User: The target is a BsuPI-related putative proteinase inhibitor from Bacillaceae.

Target sequence: MYKYFSINGRLVSVMIGLNLTVIGCGQETHTENTVKQVNGGQQMTEQLVGDAVITNEKNGRVKIVYTVNNQSEEDVELEFPNGLKADYVLYDEAGNKIAKYSEGVFTTMAIEHLMLNPHQEFVQEFTINNLKSGKYSITLFLNVAGKKGKVTKSFSV

Starting minibinder sequence: MSKYEIKVLEESEDGNVKIVEIKDLKTGESARFKVDRKQNIISLLLEDKEVFRGNVSGSKNGDVVVLDDLSEKIKEFLKEIVKLFYQD

The two are predicted to dock like this:
């Protein structure tokens, strides 16, 4: 069941998460999960392994392909508190925070779930524009409790 | 003169949290937002519930990345509210 948020009658439709329909997020890659999950409830670590490939493009544009592999033999369910699936923090060479992806994002408050089967991969692409020449560090992570899949990379523009 | 009318419907004791209504004066379209200037959070309200939310501390010129399908009018309203309450 949808409730319509009405502005001047019927000019605006807003999907309400209460009808159990997830409001779509175009940034989420519907990735098969691959994580080595060690021995069910007794393993020392769940193995969601994050990685990132950073490509310099022209004019200070940087493309980042963030991946998280379920390297275990068990399904891993990711619970996102909202429509944001992954986040990053960008630092300059001196270690100053330059940007955090979530600090400019507007999205649904509906809780969303993603199942990562064994060896499936979550994938999300980020683009950062207008970076000045220099050295940077970026930390990427899933927008879940414990910031799983965390990875830090250094790169130059 | 102005295309939009913006009203503060409710305000917290410290003035940092407001419920704001923006209305397009030509079409009569309107929306309500919750503005939390202490936390730099803005929310779209439907029937007094937050259905969309964003941190705007990294916004410039009212620009916010919308990750979901929202009408162009709502995105336009969002930009104007962010500019009014969170920008110089």
């Amino acid at each position: 069941m949808y409730k319509y948020f009405s502005i001047n009658g019927r000019l605006v439709s807003v999907m309400i998460g209460l009808n159990l329909t997830v409001i779509g997020c175009g940034q989420e890659t519907h990735t098969e999960n691959t994580v080595k999950q060690v021995n069910g409830g007794q393993q020392m670590t769940e193995q969601l392994v994050g990685d990132a490939v950073i490509t310099n493009e022209k004019n200070g544009r940087v493309k980042i392909v963030y991946t998280v592999n379920n390297q275990s033999e068990e399904d891993v369910e990711l619970e996102f508190p909202n429509g944001l699936k992954a986040d990053y923090v960008l630092y300059d060479e001196a270690g100053n925070k330059i940007a955090k992806y979530s600090e400019g994002v507007f999205t649904t408050m509906a809780i969303e779930h993603l199942m990562l089967n064994p060896h499936q991969e979550f994938v999300q692409e980020f683009t950062i524009n207008n970076l000045k020449s220099g050295k940077y560090s970026i930390t990427l992570f899933l927008n879940v409790a414990g910031k799983k899949g965390k990875v830090t990379k250094s790169f130059s523009v | 003169m102005s295309k939009y009318e913006i009203k503060v419907l409710e305000e917290s004791e410290d003035g940092n949290v407001k419920i704001v209504e923006i209305k397009d004066l030509k079409t009569g379209e309107s929306a309500r937002f919750k503005v939390d200037r202490k936390q730099n959070i803005i929310s779209l309200l439907l029937e007094d519930k937050e259905v969309f939310r964003g941190n705007v501390s990294g916004s410039k010129n009212g620009d916010v990345v919308v990750l979901d399908d929202l009408s162009e009018k709502i995105k336009e309203f969002l930009k104007e509210i962010v500019k009014l309450f969170y920008q110089d």

Expert: Every structure and binding outcome discussed here is a computational prediction, not a measurement.

User: Describe the change in predicted affinity from the binder mutations Arg53Lys and Phe77Tyr.

Expert: Predicted affinity falls, so the starting design remains the current lead. Like arginine, Lys53 in strand 5 makes a backbone hydrogen bond with target Thr107 and packs against target Met109. Helix position 77 makes no lasting contact either way. The pose shifts, but these contacts don't explain the loss.

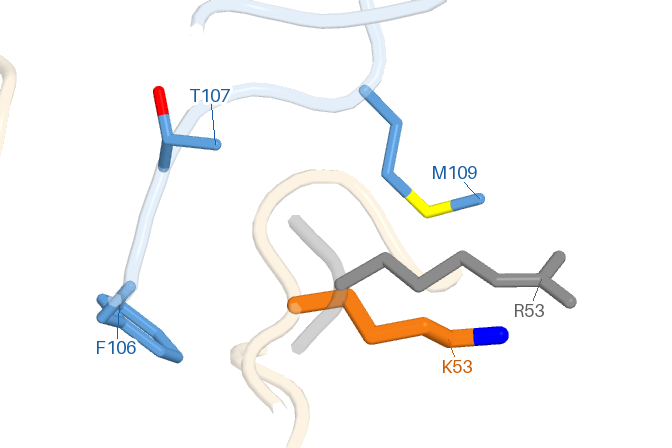
Arg53Lys near target Phe106, Thr107 and Met109, with the old side chain gray, the new one orange and target residues blue. These views use one predicted model apiece and draw its polar contacts as dashes; the description keeps to bonds found in a majority of the models.

User: Would you expect Glu50Asp with Val64Ala to help the binder engage the target?

Expert: No, they should greatly hinder engagement, and no reliable pose emerges. Binder Glu50 only grazes target Met109, but loop residue Val64 rests on target Val105 and Phe106. Alanine may be too small to cover that hydrophobic surface.

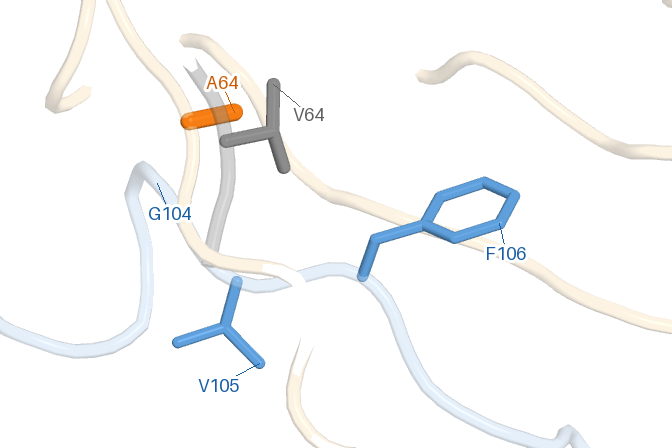
Val64Ala, overlaid on the earlier pose, near target Gly104, Val105 and Phe106.

User: If a design with Glu47Phe and Val65Ile were built, would it outbind the current lead?

Expert: Probably not; they're predicted to be about even, so the lead stays. Binder position 47 loses its salt bridge to target Lys3. In a shifted pose, Ile65 keeps valine's backbone bonds to target Gly104 and Phe106 and its packing on Val105, and adds contact with target Tyr101. Loss and gain may cancel.

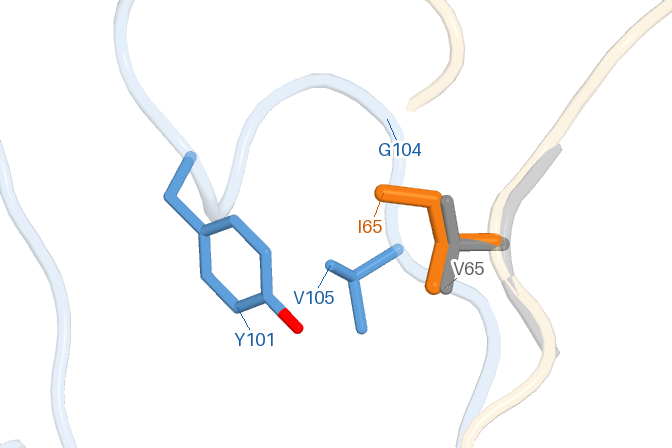
Val65Ile beside target Tyr101, Gly104 and Val105.

User: Determine whether predicted binding rises after Arg53Leu and Leu78Val.

Expert: No, it falls sharply, with no dependable pose. In the lead, Arg53 lies against target Met109, and Leu78 reaches from the helix to target Phe106. Both replacements are shorter, so either could weaken that packing.

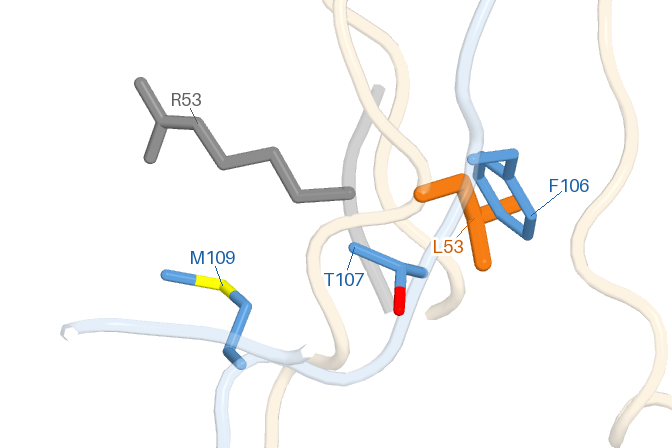
Arg53Leu, overlaid on the earlier pose, near target Phe106, Thr107 and Met109.

User: Should I expect Val51Thr and Phe52His to leave binding intact, or change it?

Expert: Change it for the better, by prediction, making this the current lead. In strand 5, Thr51 keeps the backbone bond to target Met109, and His52 takes over the packing on target Phe106, Thr107 and Thr108. More polar side chains may suit those threonines. However, the pose shifts and binder Asp68 loses its hydrogen bonds to both, so the gain's source is unclear.

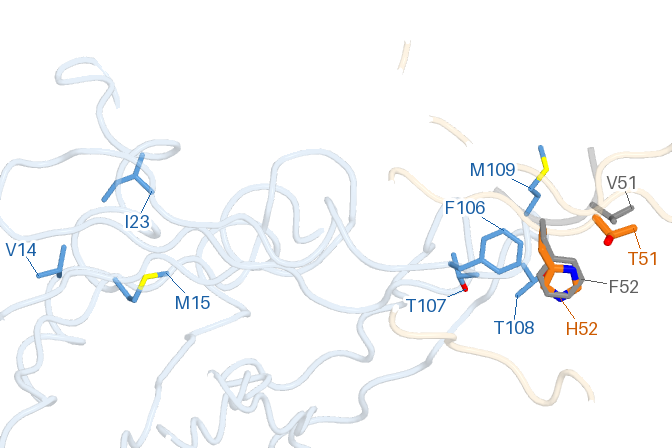
Phe52His and Val51Thr beside target Phe106, Thr107, Thr108 and Met109.

User: How does predicted affinity respond to Ile42Val and Gly58Ala?

Expert: It drops steeply. Val42 in strand 4 still touches target Phe106, but Ala58 loses glycine's backbone bond to target Glu103. As the pose moves, binder Asn55 also lets go of target Glu103 and Gly104. The binder's loop may need a backbone shape that glycine adopts more easily.

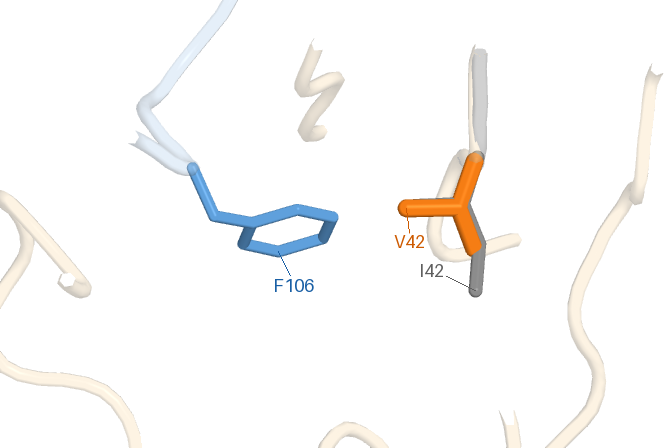
Ile42Val beside target Phe106, with the old binder overlaid on the new pose.

User: Would Ser43Ile with Thr51Ser help engagement?

Expert: No, they should hinder it badly; the complex cannot be modelled with confidence. Binder Ser43 hardly contacts target Phe106, and Thr51 bonds to target Met109 through its backbone. Losing threonine's branched, strand-favoring shape might loosen that pairing, or the bulkier Ile43 might disturb the fold.

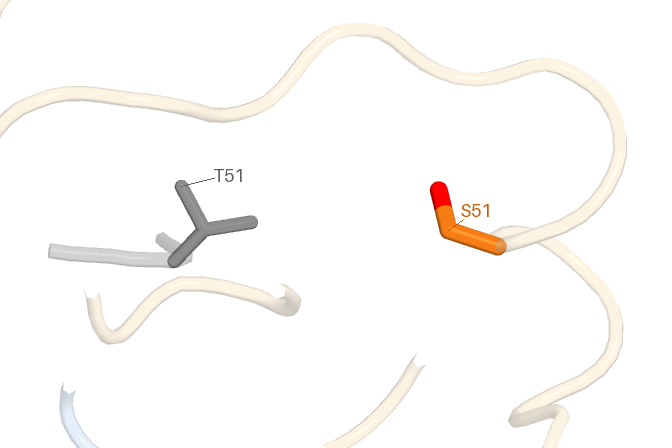
Thr51Ser, overlaid on the earlier pose, with no target residue close enough to draw.

User: Would a design carrying Val64Phe and Val65Ser beat the current lead?

Expert: Probably not; it is predicted to fall short. Phe64 adds packing on target Gly104, Ser65 adds a hydrogen bond to target Asn8, and binder Asp68 regains its threonine bonds. Yet the pose shifts and binder Asn55 loses target Glu103 and Gly104, which may outweigh those additions.

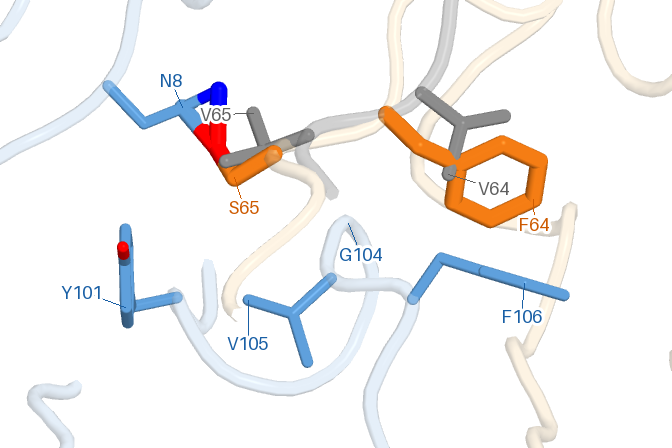
Val65Ser and Val64Phe near target Asn8, Gly104, Val105 and Phe106, with the old binder overlaid on the new pose.

User: Does predicted binding rise after Ile42Leu and Val65Ala?

Expert: No, it falls far. Leu42 still meets target Phe106, while Ala65 keeps its backbone bonds and picks up target Ile7. Binder Val66, though, loses contact with target Phe106, suggesting poorer packing around that ring.

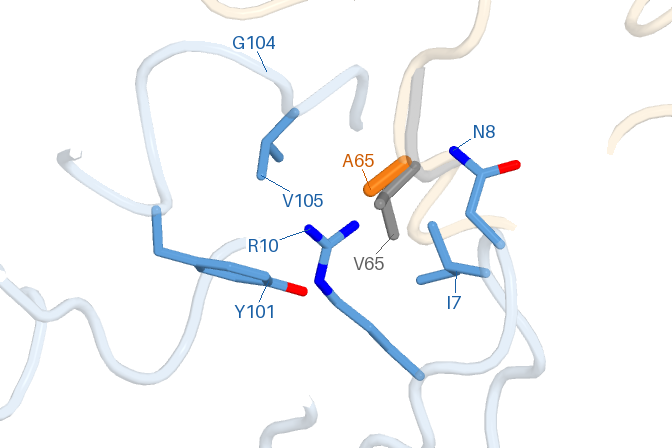
Val65Ala near target Ile7, Tyr101, Gly104 and Val105, with the old binder overlaid on the new pose.

User: Should His52Ala and Leu67Lys leave binding intact, or change it?

Expert: Change it, much for the worse, in a prediction with no trustworthy pose. Alanine removes the binder's ring lying on target Phe106, Thr107 and Thr108. Lysine puts a charge where loop residue Leu67 nestles against target Leu84, Val105 and Thr107. Either could be costly.

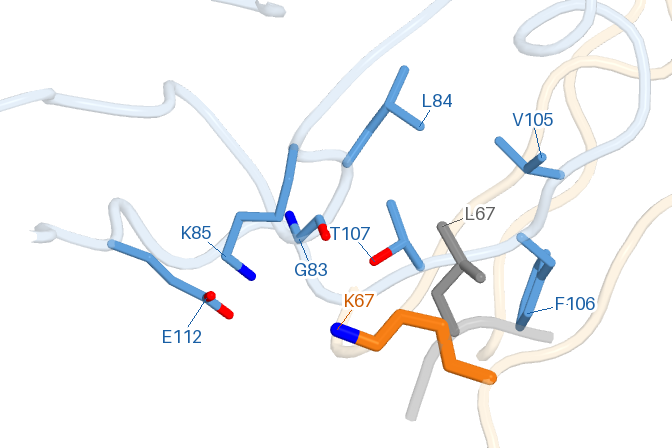
Leu67Lys, overlaid on the earlier pose, near target Leu84, Val105, Phe106 and Thr107.

User: Describe the change in predicted affinity from His52Asn and Arg53Leu.

Expert: It falls heavily, and the pose is uncertain. The binder gives up both its ring at 52 and the long side chain against target Met109. Each change echoes an earlier setback, but neither is tested alone.

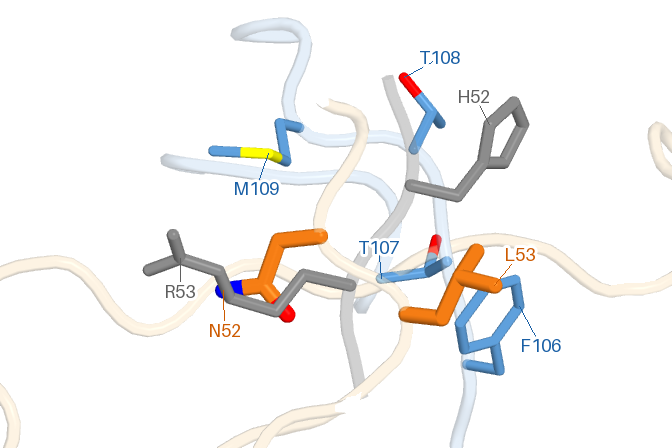
Arg53Leu and His52Asn, overlaid on the earlier pose, near target Phe106, Thr107, Thr108 and Met109.

User: Would you expect Glu47Asp with His52Tyr to help?

Expert: Yes, they should help, and this becomes the current lead. Binder position 47 has no stable contact before or after. Tyr52 covers target Phe106, Thr107 and Thr108 as histidine does, while binder Asp68 recovers hydrogen bonds to Thr107 and the Thr108 backbone. A larger ring with a polar tip plausibly suits this mixed surface, though Asp47 could contribute indirectly.

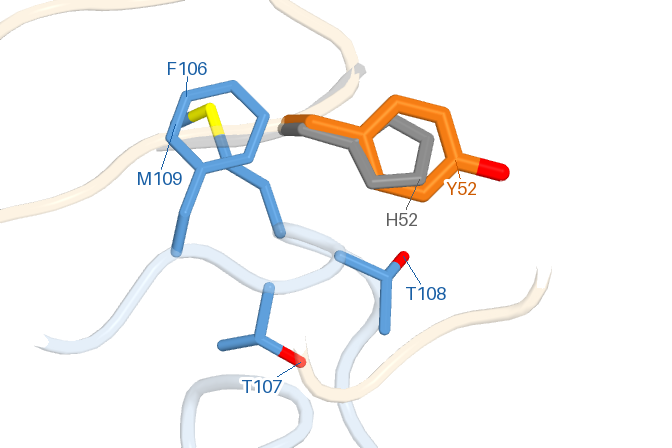
His52Tyr beside target Phe106, Thr107, Thr108 and Met109, with the old binder overlaid on the new pose.

User: If built, would a design with Thr51Ile and Ser57Thr beat the current lead?

Expert: Probably not; its predicted binding is weaker. Ile51 retains the backbone bond to target Met109, and Thr57 packs on target Glu103, which serine merely brushes. The pose moves, but the contacts offer no clear cause.

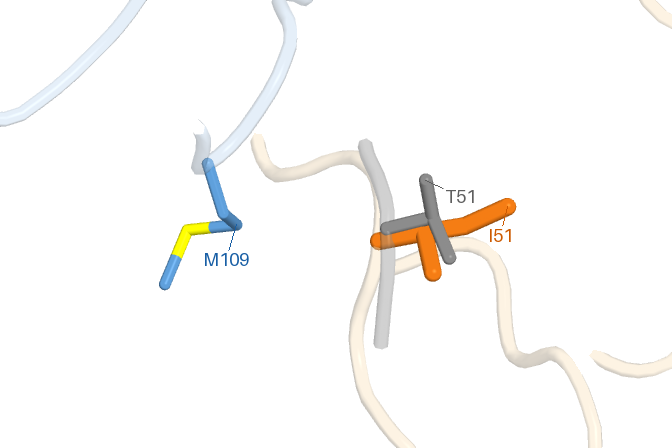
Thr51Ile beside target Met109.

User: Determine whether predicted binding rises after Val64Met and Val65Glu.

Expert: Yes, it rises, and this design takes the lead. Met64 trades target Val105 for Gly104 while staying on Phe106. Glu65 also leaves Val105 but keeps both backbone bonds, and now packs against and hydrogen-bonds to target Tyr101. Binder Ser57 settles onto target Glu103. Longer, flexible side chains may fit here better, though neither mutation can claim sole credit.

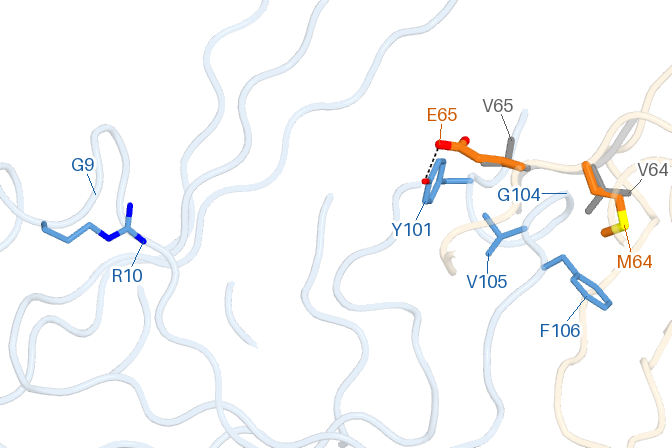
Val65Glu and Val64Met near target Tyr101, Gly104, Val105 and Phe106.

User: Should I expect Asn55Leu and Ser57Asp to leave binding intact, or change it?

Expert: Expect a change for the worse. Leu55 preserves asparagine's contacts with target Glu103 and Gly104. Asp57 replaces serine's packing with a negative charge near target Glu103, so repulsion is a likely contributor.

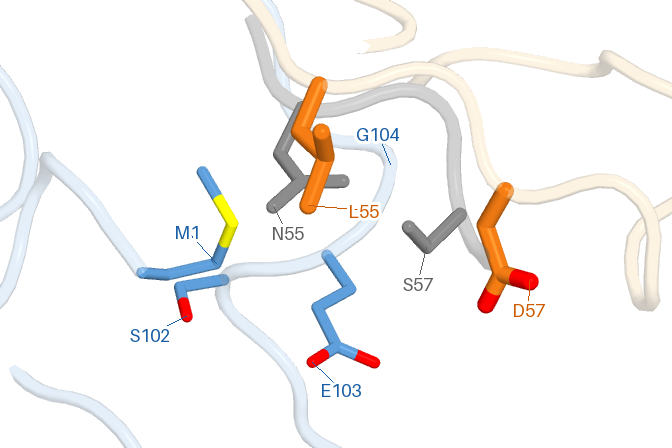
Asn55Leu and Ser57Asp near target Ser102, Glu103 and Gly104.

User: What happens to predicted affinity with Leu44Lys and Tyr52His?

Expert: It falls, and the lead stands. Both binder positions keep their contacts in a shifted pose. Lys44 brings a charge beside hydrophobic target Phe106, and His52 restores the smaller ring of an earlier lead; either may hurt.

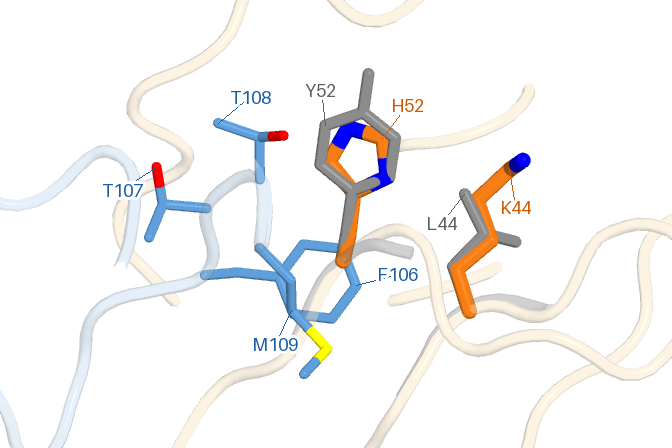
Tyr52His and Leu44Lys near target Phe106, Thr107, Thr108 and Met109, with the old binder overlaid on the new pose.

User: Which design is best overall?

Expert: The one carrying Glu47Asp, Val51Thr, Phe52Tyr, Val64Met and Val65Glu. Its interface is confidently modelled, and its predicted binding far exceeds the starting design's.

Final sequence: MSKYEIKVLEESEDGNVKIVEIKDLKTGESARFKVDRKQNIISLLLDDKETYRGNVSGSKNGDMEVLDDLSEKIKEFLKEIVKLFYQD

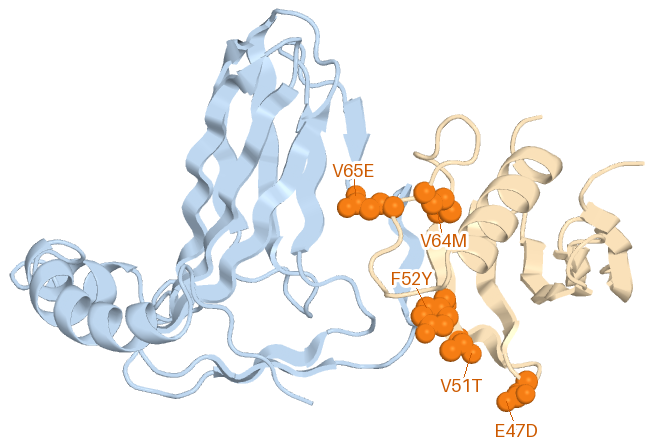
The final complex, with the target pale blue, the binder pale orange and side chains that differ from the start as orange spheres.

User: What does this target want from a binder?

Expert: The predictions favor backbone pairing along target Glu103 to Met109, through binder positions 51, 53, 55, 58, 65 and 67. They also favor surrounding target Phe106 with the binder's hydrophobic Ile42, Leu44, Met64, Val66, Leu70 and Leu78.

Elsewhere on the binder, the preferred choices are a ring at 52, especially tyrosine, threonine at 51, arginine at 53 against target Met109, glycine at 58, glutamate at 65 reaching target Tyr101, and leucine at 67 against target Leu84 and Val105.

The predictions argue against small side chains at binder 52, 64 and 65, lysine at 44 or 67, and negative charge beside target Glu103. Because the mutations come in pairs, these individual preferences remain inferences.